# An antibody Fv against an ArsR-family regulator

## The starting interface

The starting design is an antibody Fv that sets both its chains against the helices and loops of an ArsR-family transcriptional regulator from Rubrobacteraceae. All structures and binding changes here come from a computational model that predicts and assesses interfaces, not from measurement.

Target sequence: MARSGTVLRPSAAGEESLVALGRALCDPVRAGMLLALAREGGSRGICVCELVERFGMGQSRISYHLGRLREAGLVREERRGKWSYYSLDREAAGALLGAAGRALLGGEGR

Starting design: VH: EVQLQQSGPELVKPGASVKVSCKASGYTLDSGFIYWVKQNHGESLEWIAYISPHSGRTFYNQKFQGKATVTLDKSSSTAFMHLNSLTSEDSAVYYCARFSGNERFWGQGTLVTVSA VL: QAVVTQESALTTSPGETVTLTCRSSTGAVGDYYNYNWVQEKPDHLFSGLIGVDSDRAPGVPARFSGSLTGDKAVLTITGAQTEDEAIYFCALKYLDLYVFGGGTKLTVL

Modelled complex:
Amino acid sequence: MARSGTVLRPSAAGEESLVALGRALCDPVRAGMLLALAREGGSRGICVCELVERFGMGQSRISYHLGRLREAGLVREERRGKWSYYSLDREAAGALLGAAGRALLGGEGR
Amino acid sequence: EVQLQQSGPELVKPGASVKVSCKASGYTLDSGFIYWVKQNHGESLEWIAYISPHSGRTFYNQKFQGKATVTLDKSSSTAFMHLNSLTSEDSAVYYCARFSGNERFWGQGTLVTVSA
Amino acid sequence: QAVVTQESALTTSPGETVTLTCRSSTGAVGDYYNYNWVQEKPDHLFSGLIGVDSDRAPGVPARFSGSLTGDKAVLTITGAQTEDEAIYFCALKYLDLYVFGGGTKLTVL
């Protein structure tokens, strides 16, 4: 009879959190965008028009990276007239970091 | 044709302050960034700071924090750079430049001479 | 911290293709640094050449092209002309860092 002990594989939620975080952060541009949003976005966010100049990338390349961050749940988009603003979702980012931390550091200790 | 017009040359004494203006003409200053650049003795360039006309956010080269303050008056389409506590090392030509998408416009420069 | 290095001087002839390079001391300039090329002509006449996505600024002649290759940014002048004699600065930008190179003096003989 196979024994299912207390030493188990990481949960699907833990593995998913690690992969989501990795995909979001594996690109220095996206890491830089997250830092800019964290330090300077506040509740109002940063306009895509400013991100174009700050990163020296055309709007389509900026939108691609922001799309990756939005898919990870790390950022929110708000339209104000014809301008798109992005802000860091601090609660979602905290939850993702917490899940990743539990998967790596707290899985054996609970 | 000139799209960024800077204020004229300044001759000032050590310890004084100077305010350089940069007026955009031909359009409303509402997007991109206005950069401020120092050219040392006609040779090297250093960025000083930039300001977003859209949000009013400012960014400073750490070397110039406390030395330079940049501001913007949207109603007059004019950006400003204030330099305080001037020394002879601040003698240079100062440029404003507007970068918005692929637009790369430079002002004509403002000579600042600090002389005792 | 970051030092941006360019050739100090280059000499070319009308009709020749010349390449100017721009490197960062802190790493490759590929996808991590975005870049600009700026031309200074006599009497402090600055003109932007290359900007976002390596595109030319409006009005810049087609003989000017910008590219990124691994560890450097490159300005190529295909078919140099005598009026291209100038000092060329590159600037590398990553986030809020904006660092100029020392400039390349191009002589067209």
């Amino acid at each position: 009879m196979a024994r299912s002990g207390t030493v188990l594989r990481p949960s699907a939620a833990g593995e998913e959190s690690l992969v989501a975080l990795g995909r979001a952060l594996c690109d220095p541009v996206r890491a830089g965008m997250l830092l800019a949003l964290a330090r300077e976005g506040g509740s109002r966010g940063i306009c895509v028009c400013e991100l174009v100049e700050r990163f020296g990338m055309g709007q389509s390349r900026i939108s691609y990276h922001l799309g990756r961050l939005r898919e990870a749940g790390l950022v929110r988009e708000e339209r104000r007239g014809k301008w798109s603003y992005y802000s860091l979702d601090r609660e979602a980012a905290g939850a993702l970091l917490g899940a990743a931390g539990r998967a790596l550091l707290g899985g054996e200790g609970r | 044709e000139v799209q960024l017009q800077q204020s004229g040359p300044e001759l000032v004494k050590p310890g004084a302050s100077v305010k350089v203006s940069c007026k955009a003409s031909g359009y409303t200053l509402d997007s991109g960034f206005i950069y401020w650049v120092k050219q040392n003795h006609g040779e090297s360039l250093e960025w000083i700071a930039y300001i977003s006309p859209h949000s009013g956010r400012t960014f400073y080269n750490q070397k110039f924090q406390g030395k330079a303050t940049v501001t913007l008056d949207k109603s007059s389409s004019t950006a400003f750079m204030h330099l305080n506590s001037l020394t002879s090392e601040d003698s240079a030509v100062y440029y404003c430049a507007r970068f918005s998408g692929n637009e790369r416009f430079w002002g004509q420069g403002t000579l600042v001479t600090v002389s005792a | 911290q970051a030092v941006v290095t360019q050739e100090s001087a280059l000499t070319t002839s009308p009709g020749e293709t010349v390449t100017l390079t721009c490197r960062s001391s802190t790493g490759a300039v590929g996808d991590y640094y975005n870049y600009n090329w700026v031309q200074e002509k006599p009497d402090h006449l600055f003109s932007g050449l290359i900007g976002v996505d390596s595109d030319r600024a409006p009005g810049v002649p087609a003989r000017f092209s910008g590219s990124l290759t691994g560890d450097k940014a490159v300005l190529t002048i295909t078919g140099a002309q005598t009026e291209d004699e100038a000092i060329y600065f590159c600037a590398l930008k990553y986030l809020d860092l904006y660092v100029f190179g020392g400039g390349t003096k191009l002589t067209v003989l």

Residues are numbered sequentially along each chain, and binder residues are marked heavy or light.

Heavy CDR2 surrounds target Glu50, with hydrogen bonds from heavy Ser52 and Ser55 and a salt bridge from heavy Arg57. Heavy His54 rests on target Cys47, Cys49, Trp83 and Tyr85, while heavy Phe33 lies across target Glu50, Glu53 and Arg54. Light Asn34 and Val52 cover the target loop at Gly56, and light Asp53 and Asp96 pair with target Arg61 and Arg54, respectively.

Each trial modifies the baseline, the best design so far, and is compared with it.

## Heavy CDR2 and the surrounding loops

Trial 1, heavy p.Ser52Ala + p.His54Val + p.Ser55His with light p.Lys93Glu, gives a large predicted loss. The variant cannot be placed reliably, so only the old contacts offer clues. Both serine hydroxyls that bond to target Glu50 disappear, as does the ring that bonds to target Tyr85, plausibly undoing the grip of heavy CDR2. The starting design remains the baseline.

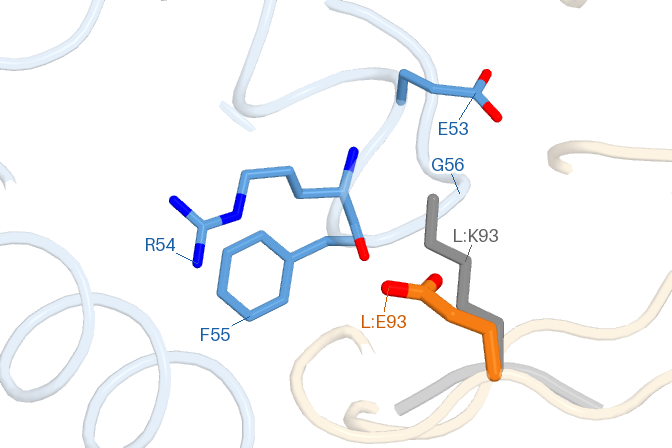
Light p.Lys93Glu, laid onto the earlier design's pose, with the old side chain in gray, the new one in orange and target Glu53, Arg54, Phe55 and Gly56 in blue. Dashes in these pictures mark polar contacts in a single prediction; the text follows the consensus of the predictions, so the two can differ.

In trial 2, heavy p.Tyr50Asp + p.Gly56Asp + p.Thr58Lys with light p.Tyr32Arg, predicted affinity rises. Heavy Asp50 forms a salt bridge with target Arg54, although light Asp96 loses its own. Light Arg32 gives up the tyrosine's contact with target Pro28, and heavy Asp56 and Lys58 find no steady partner. Added negative charge near target Arg54 may help, but no replacement is isolated. All four enter the baseline.

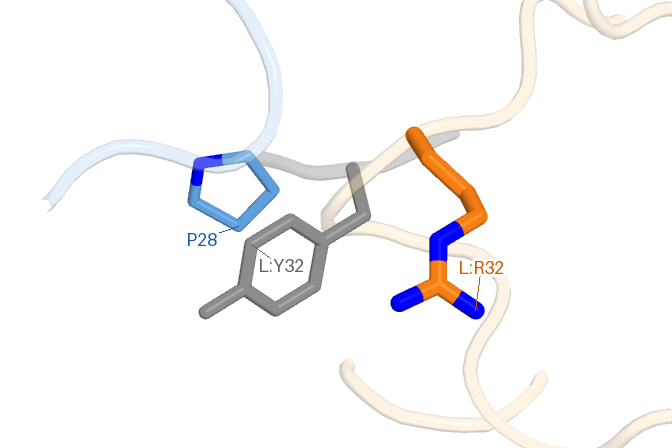
Light p.Tyr32Arg beside target Pro28.

Trial 3, heavy p.Arg57Lys + p.Arg104His with light p.Tyr94Leu, yields a much poorer predicted binder and is discarded. Heavy Lys57 still bonds to the target backbone at Glu40, but loses the bond to target Gly45 and the salt bridge to target Glu50. Lysine keeps the charge yet lacks arginine's broad fan of hydrogen-bond donors. Heavy His104 also drops a salt bridge to target Glu53, and light Leu94 leaves target Gly32, so the cause may be shared.

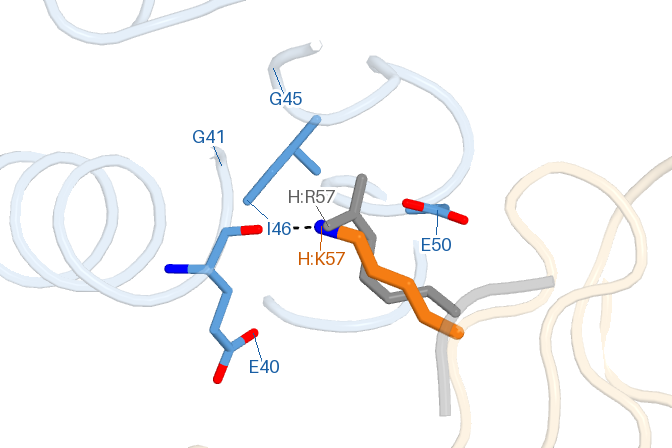
Heavy p.Arg57Lys among target Glu40, Gly45 and Glu50.

With heavy p.Phe33Tyr + p.Gly101Asn and light p.Asn34Tyr + p.Val52Tyr in trial 4, computed binding goes down. Light Tyr34 still touches target Gly56 but lacks the asparagine's hydrogen bonds to the target backbone at Glu53 and Arg54. Heavy Tyr33 loses contact with target Arg54. Light Tyr52 extends to target Gly58, but the extra coverage apparently does not compensate, and the baseline stands.

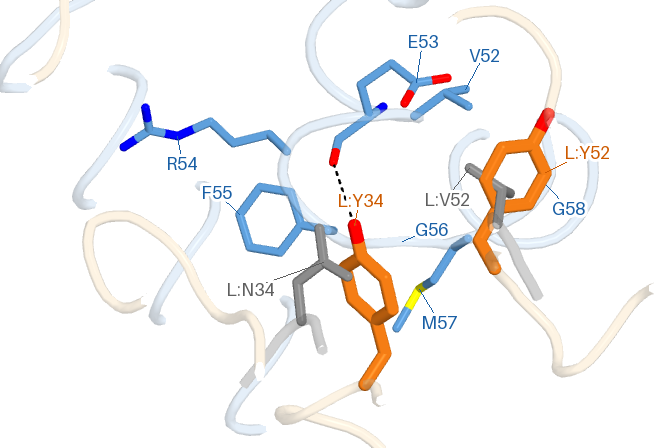
Light p.Asn34Tyr + p.Val52Tyr along target Val52 through Gly58.

Trial 5 makes heavy p.Phe33Arg + p.Tyr35Phe + p.His54Glu + p.Arg57Leu, and predicted affinity falls sharply. No dependable pose emerges. Leucine cannot reproduce the salt bridge to target Glu50, and glutamate probably suits the target's cysteine and aromatic patch poorly. None of these replacements is kept.

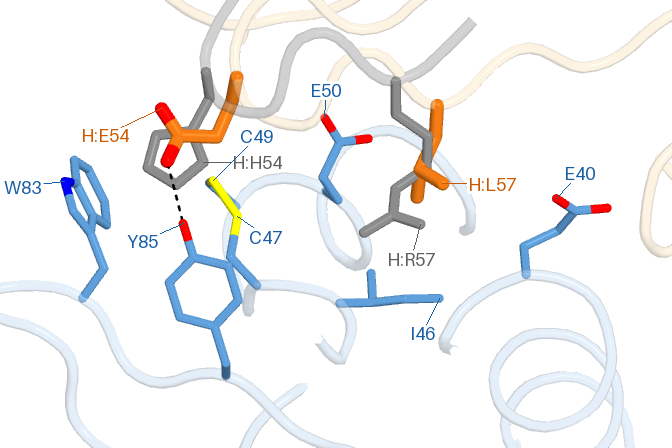
Heavy p.His54Glu + p.Arg57Leu with target Glu40, Cys47, Cys49, Glu50, Trp83 and Tyr85.

Trial 6, heavy p.Asp50Glu, leaves predicted affinity essentially unchanged. The longer acid only grazes target Arg54, which suggests that the aspartate's salt bridge is not essential. The baseline keeps heavy Asp50.

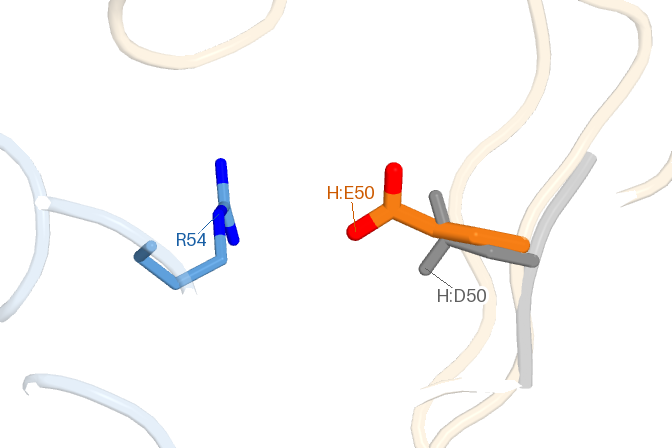
Heavy p.Asp50Glu beside target Arg54.

## Heavy CDR3 and the light-chain loops

The variant in trial 7, heavy p.Phe99Leu with light p.Lys93Arg + p.Leu95Ile, is expected to be a weaker binder and is set aside. Heavy Leu99 only brushes target Glu53, where the ring rests in the baseline. Light Arg93 keeps a positive charge beside target Arg54, and light Ile95 retains contact with target Leu35 and Ala36. Light Asp96 now approaches target Glu40, a possible repulsion, but the contacts identify no clear cause.

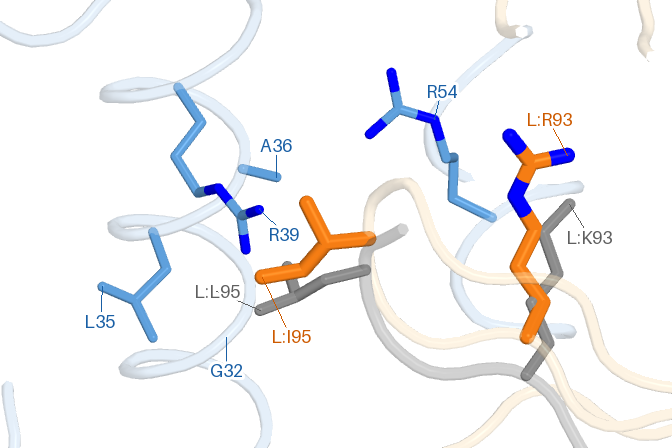
Light p.Lys93Arg + p.Leu95Ile near target Leu35, Ala36 and Arg54.

After light p.Asp31Thr in trial 8, computed binding holds about level. A glancing contact with target Val29 gives way to one with target Met57, as fits a peripheral position. The baseline is unchanged.

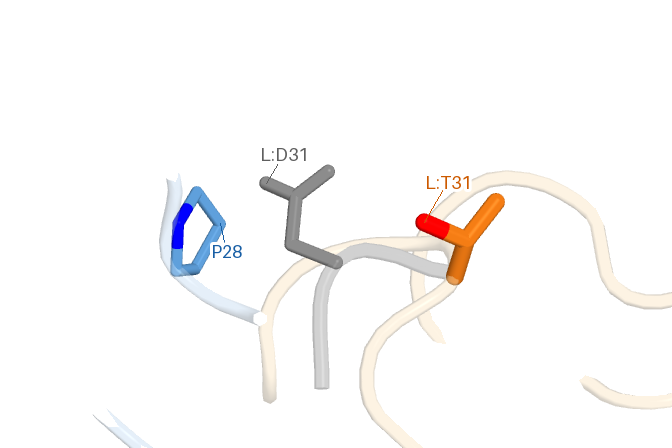
Light p.Asp31Thr near target Pro28.

Trial 9, heavy p.Phe99Gly, produces a better predicted binder. Glycine scarcely reaches target Glu53, but heavy Asp30 gains a salt bridge to target Lys82, heavy Ser31 meets target Trp83, and heavy Ser52 settles against target Glu50. Light Asn34 and Asp53 lose some bonding to the target backbone. Removing the ring may let the heavy chain seat more closely. Heavy Gly99 joins the baseline.

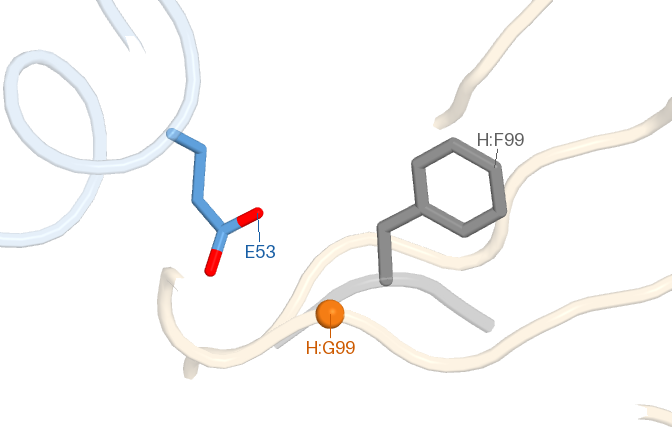
Heavy p.Phe99Gly beside target Glu53.

## Around target Glu50 and Arg54

Trial 10, heavy p.Phe33Leu + p.Arg57Lys + p.Phe59Leu, brings a large predicted loss and is not retained. Heavy Lys57 again misses target Gly45 and Glu50. Heavy Leu33 keeps only target Glu53, heavy Leu59 loses target Glu40, and light Asp96 no longer pairs with target Arg54. Flat rings may cover these long charged side chains better than leucine does, though the lysine could explain much of the loss.

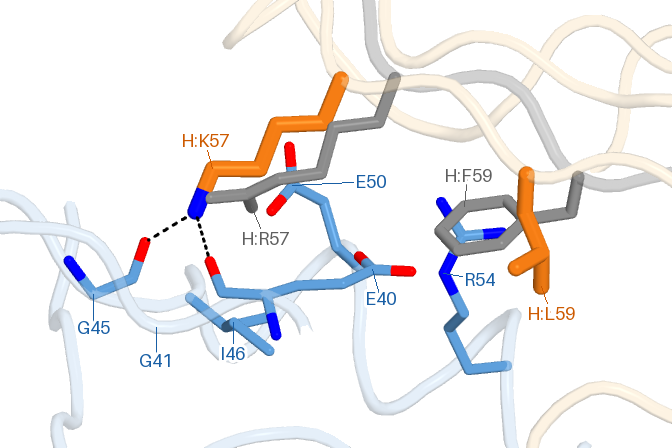
Heavy p.Arg57Lys + p.Phe59Leu with target Glu40, Gly45, Glu50 and Arg54.

In trial 11, heavy p.Phe33Tyr + p.Arg57Ser with light p.Lys93His, computed binding goes down steeply. Heavy Tyr33 and light His93 both add hydrogen bonds to target Arg54, but the short heavy Ser57 hardly reaches target Glu40 and Glu50. The new bonds seem a poor exchange for the arginine's network, and the baseline stays.

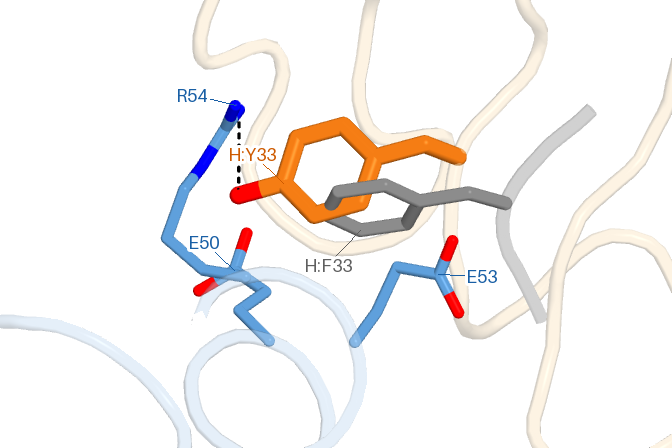
Heavy p.Phe33Tyr against target Glu50, Glu53 and Arg54.

## The rim of the interface

Trial 12 introduces light p.Gly30Thr, and predicted affinity falls. Neither residue steadily contacts the target, yet light Tyr94 loses its packing against target Pro28 and its bond to the backbone of target Gly32. Glycine may allow a loop shape that branched threonine resists, and it remains in the baseline.

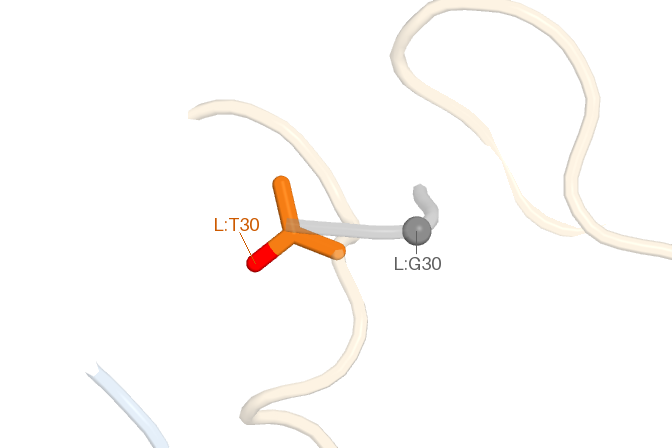
Light p.Gly30Thr, with no target residue close enough to draw.

Light p.Tyr98Val, in trial 13, makes a poorer predicted binder and is not adopted. This position also has no steady target contact, so the effect is presumably indirect. Some contacts appear elsewhere, while heavy Ser31 leaves target Trp83 and light Tyr94 loses its bond to the backbone of target Pro28.

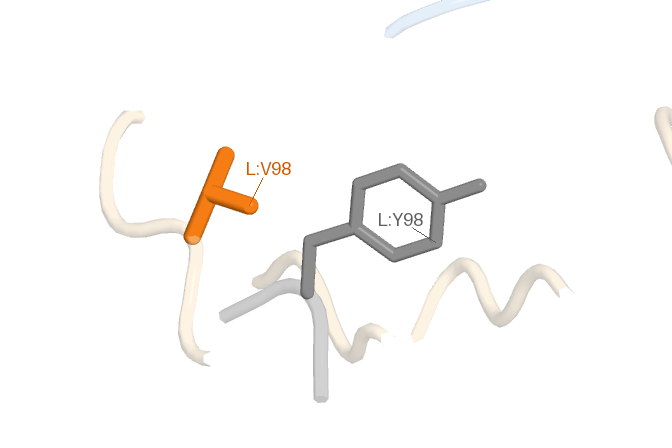
Light p.Tyr98Val, with no target residue in range.

Trial 14, heavy p.Pro53Asp, makes little difference to predicted affinity. Neither side chain engages the target. Light Asn34 gains bonds to the target backbone while heavy Asp30 and Ser31 lose their contacts, shifts that may cancel. The baseline stays as it is.

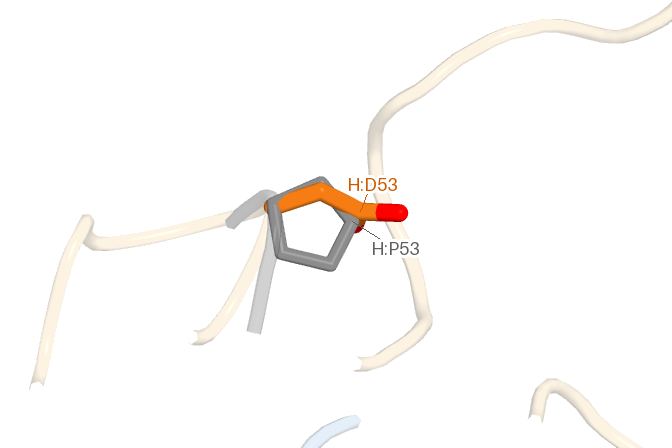
Heavy p.Pro53Asp, with no target residue near enough to show.

## Light CDR3 and the heavy-chain loops

The variant in trial 15, heavy p.Asp30Ser + p.Gly101Ser with light p.Asp96Pro, is expected to be a much weaker binder and is dropped. Heavy Ser101 preserves the backbone hydrogen bond to target Glu53, but the salt bridges to target Lys82 and Arg54 vanish with the aspartates. Those losses are a likely cause, and proline may also distort light CDR3.

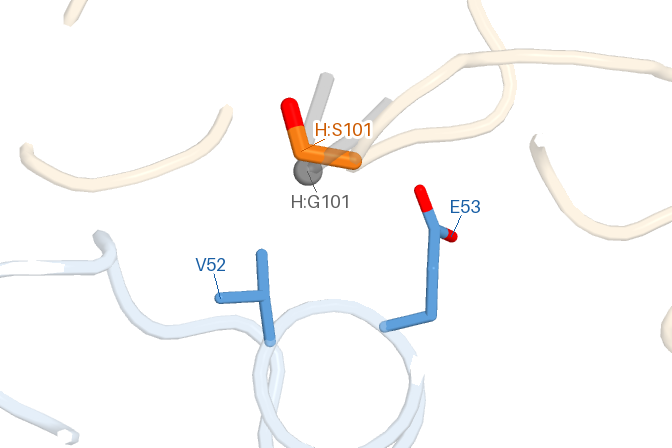
Heavy p.Gly101Ser beside target Val52 and Glu53.

For trial 16, heavy p.Asp30Ser + p.Arg57Gly + p.Ser100Asn with light p.Tyr94Leu, predicted affinity falls far below the baseline, which is retained. The pose is too uncertain to read. The replacements remove the charges paired with target Lys82 and Glu50 and the ring lying against target Pro28 and Phe55, any of which could matter.

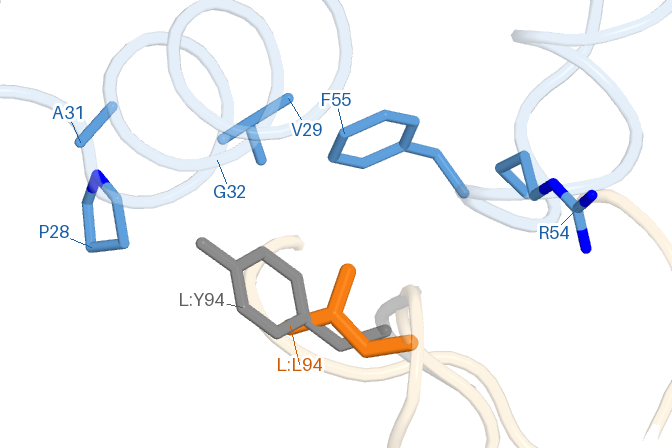
Light p.Tyr94Leu with target Pro28, Gly32 and Phe55.

Trial 17 combines heavy p.Asp30Ile + p.Ser52Tyr + p.Phe59Glu with light p.Asp96Thr, for a large predicted loss. Heavy Tyr52 touches target Cys49 and Glu50 without the serine's hydrogen bond, and its bulk may be why heavy His54 leaves the target cysteines. Both replaced aspartates lose their salt bridges. New ones, from heavy Glu59 to target Arg39 and heavy Asp50 to target Arg54, do not rescue the variant, and the baseline holds.

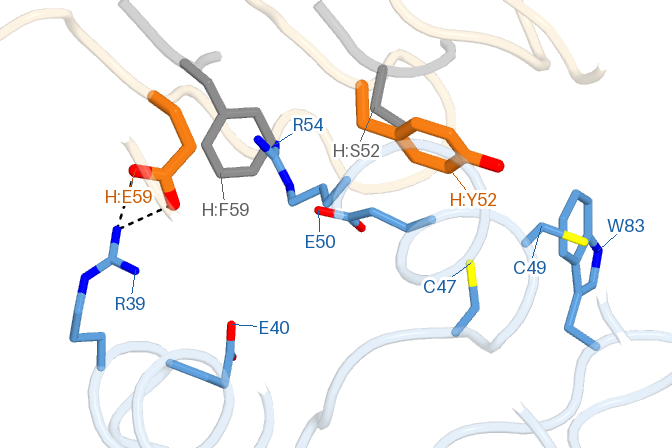
Heavy p.Ser52Tyr + p.Phe59Glu among target Arg39, Cys49, Glu50 and Arg54.

In trial 18, heavy p.Pro53Asp with light p.Leu97Ser + p.Tyr98Val, computed binding goes up. None of these positions steadily contacts the target, before or after. Elsewhere, heavy Arg57 trades its bond to the backbone of target Glu40 for a salt bridge, and light Asn34 regains a bond to the backbone of target Glu53. Alone, heavy p.Pro53Asp is neutral and light p.Tyr98Val is unfavorable, so the gain presumably comes from light p.Leu97Ser or from the combination. All three are carried forward.

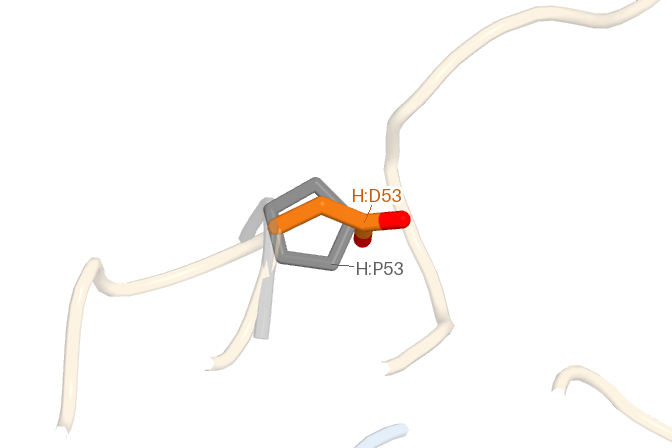
Heavy p.Pro53Asp, with no target residue within drawing distance.

## What this target wants from a binder

The best design is that of trial 18, a far better predicted binder than the start, with a confidently modelled interface. It carries heavy p.Tyr50Asp + p.Pro53Asp + p.Gly56Asp + p.Thr58Lys + p.Phe99Gly and light p.Tyr32Arg + p.Leu97Ser + p.Tyr98Val.

Final design: VH: EVQLQQSGPELVKPGASVKVSCKASGYTLDSGFIYWVKQNHGESLEWIADISDHSDRKFYNQKFQGKATVTLDKSSSTAFMHLNSLTSEDSAVYYCARGSGNERFWGQGTLVTVSA VL: QAVVTQESALTTSPGETVTLTCRSSTGAVGDRYNYNWVQEKPDHLFSGLIGVDSDRAPGVPARFSGSLTGDKAVLTITGAQTEDEAIYFCALKYLDSVVFGGGTKLTVL

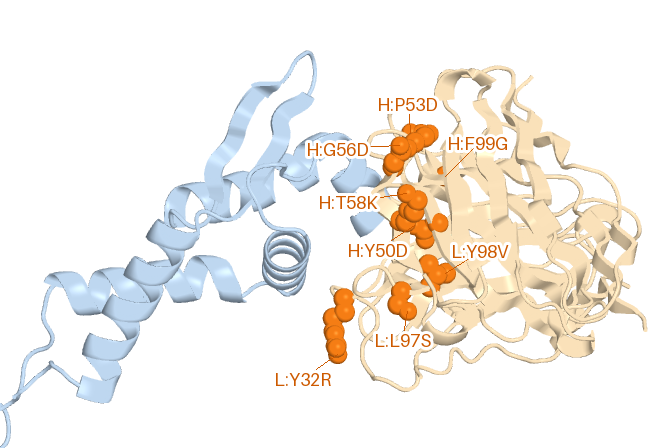
The whole final complex, with the target pale blue, the binder pale orange and the side chains that differ from the start as orange spheres.

The predictions favor a polar grip on target Glu50, made by arginine at heavy 57 and small hydroxyl side chains at heavy 52 and 55. Every variant lacking that arginine fares much worse, although each carries other replacements too. Alongside, they favor histidine at heavy 54 against target Cys47, Cys49 and Tyr85, and phenylalanine at heavy 33 and 59 against target Arg54.

Around this core, the favored design matches charges: heavy Arg104 with target Glu53, light Asp53 with target Arg61, and light Asp96 with target Arg39 and Arg54. Light Asn34 supplies a compact amide beside the target backbone. These preferences rest on modelled contacts and combined replacements, whereas single replacements directly support glycine over phenylalanine at heavy 99 and over threonine at light 30.

The predictions argue against lysine as a stand-in for heavy Arg57, bulky rings at heavy 52 or light 34, and removing the acid at light 96. They favor keeping the central contacts and varying the residues that support them, including in combination.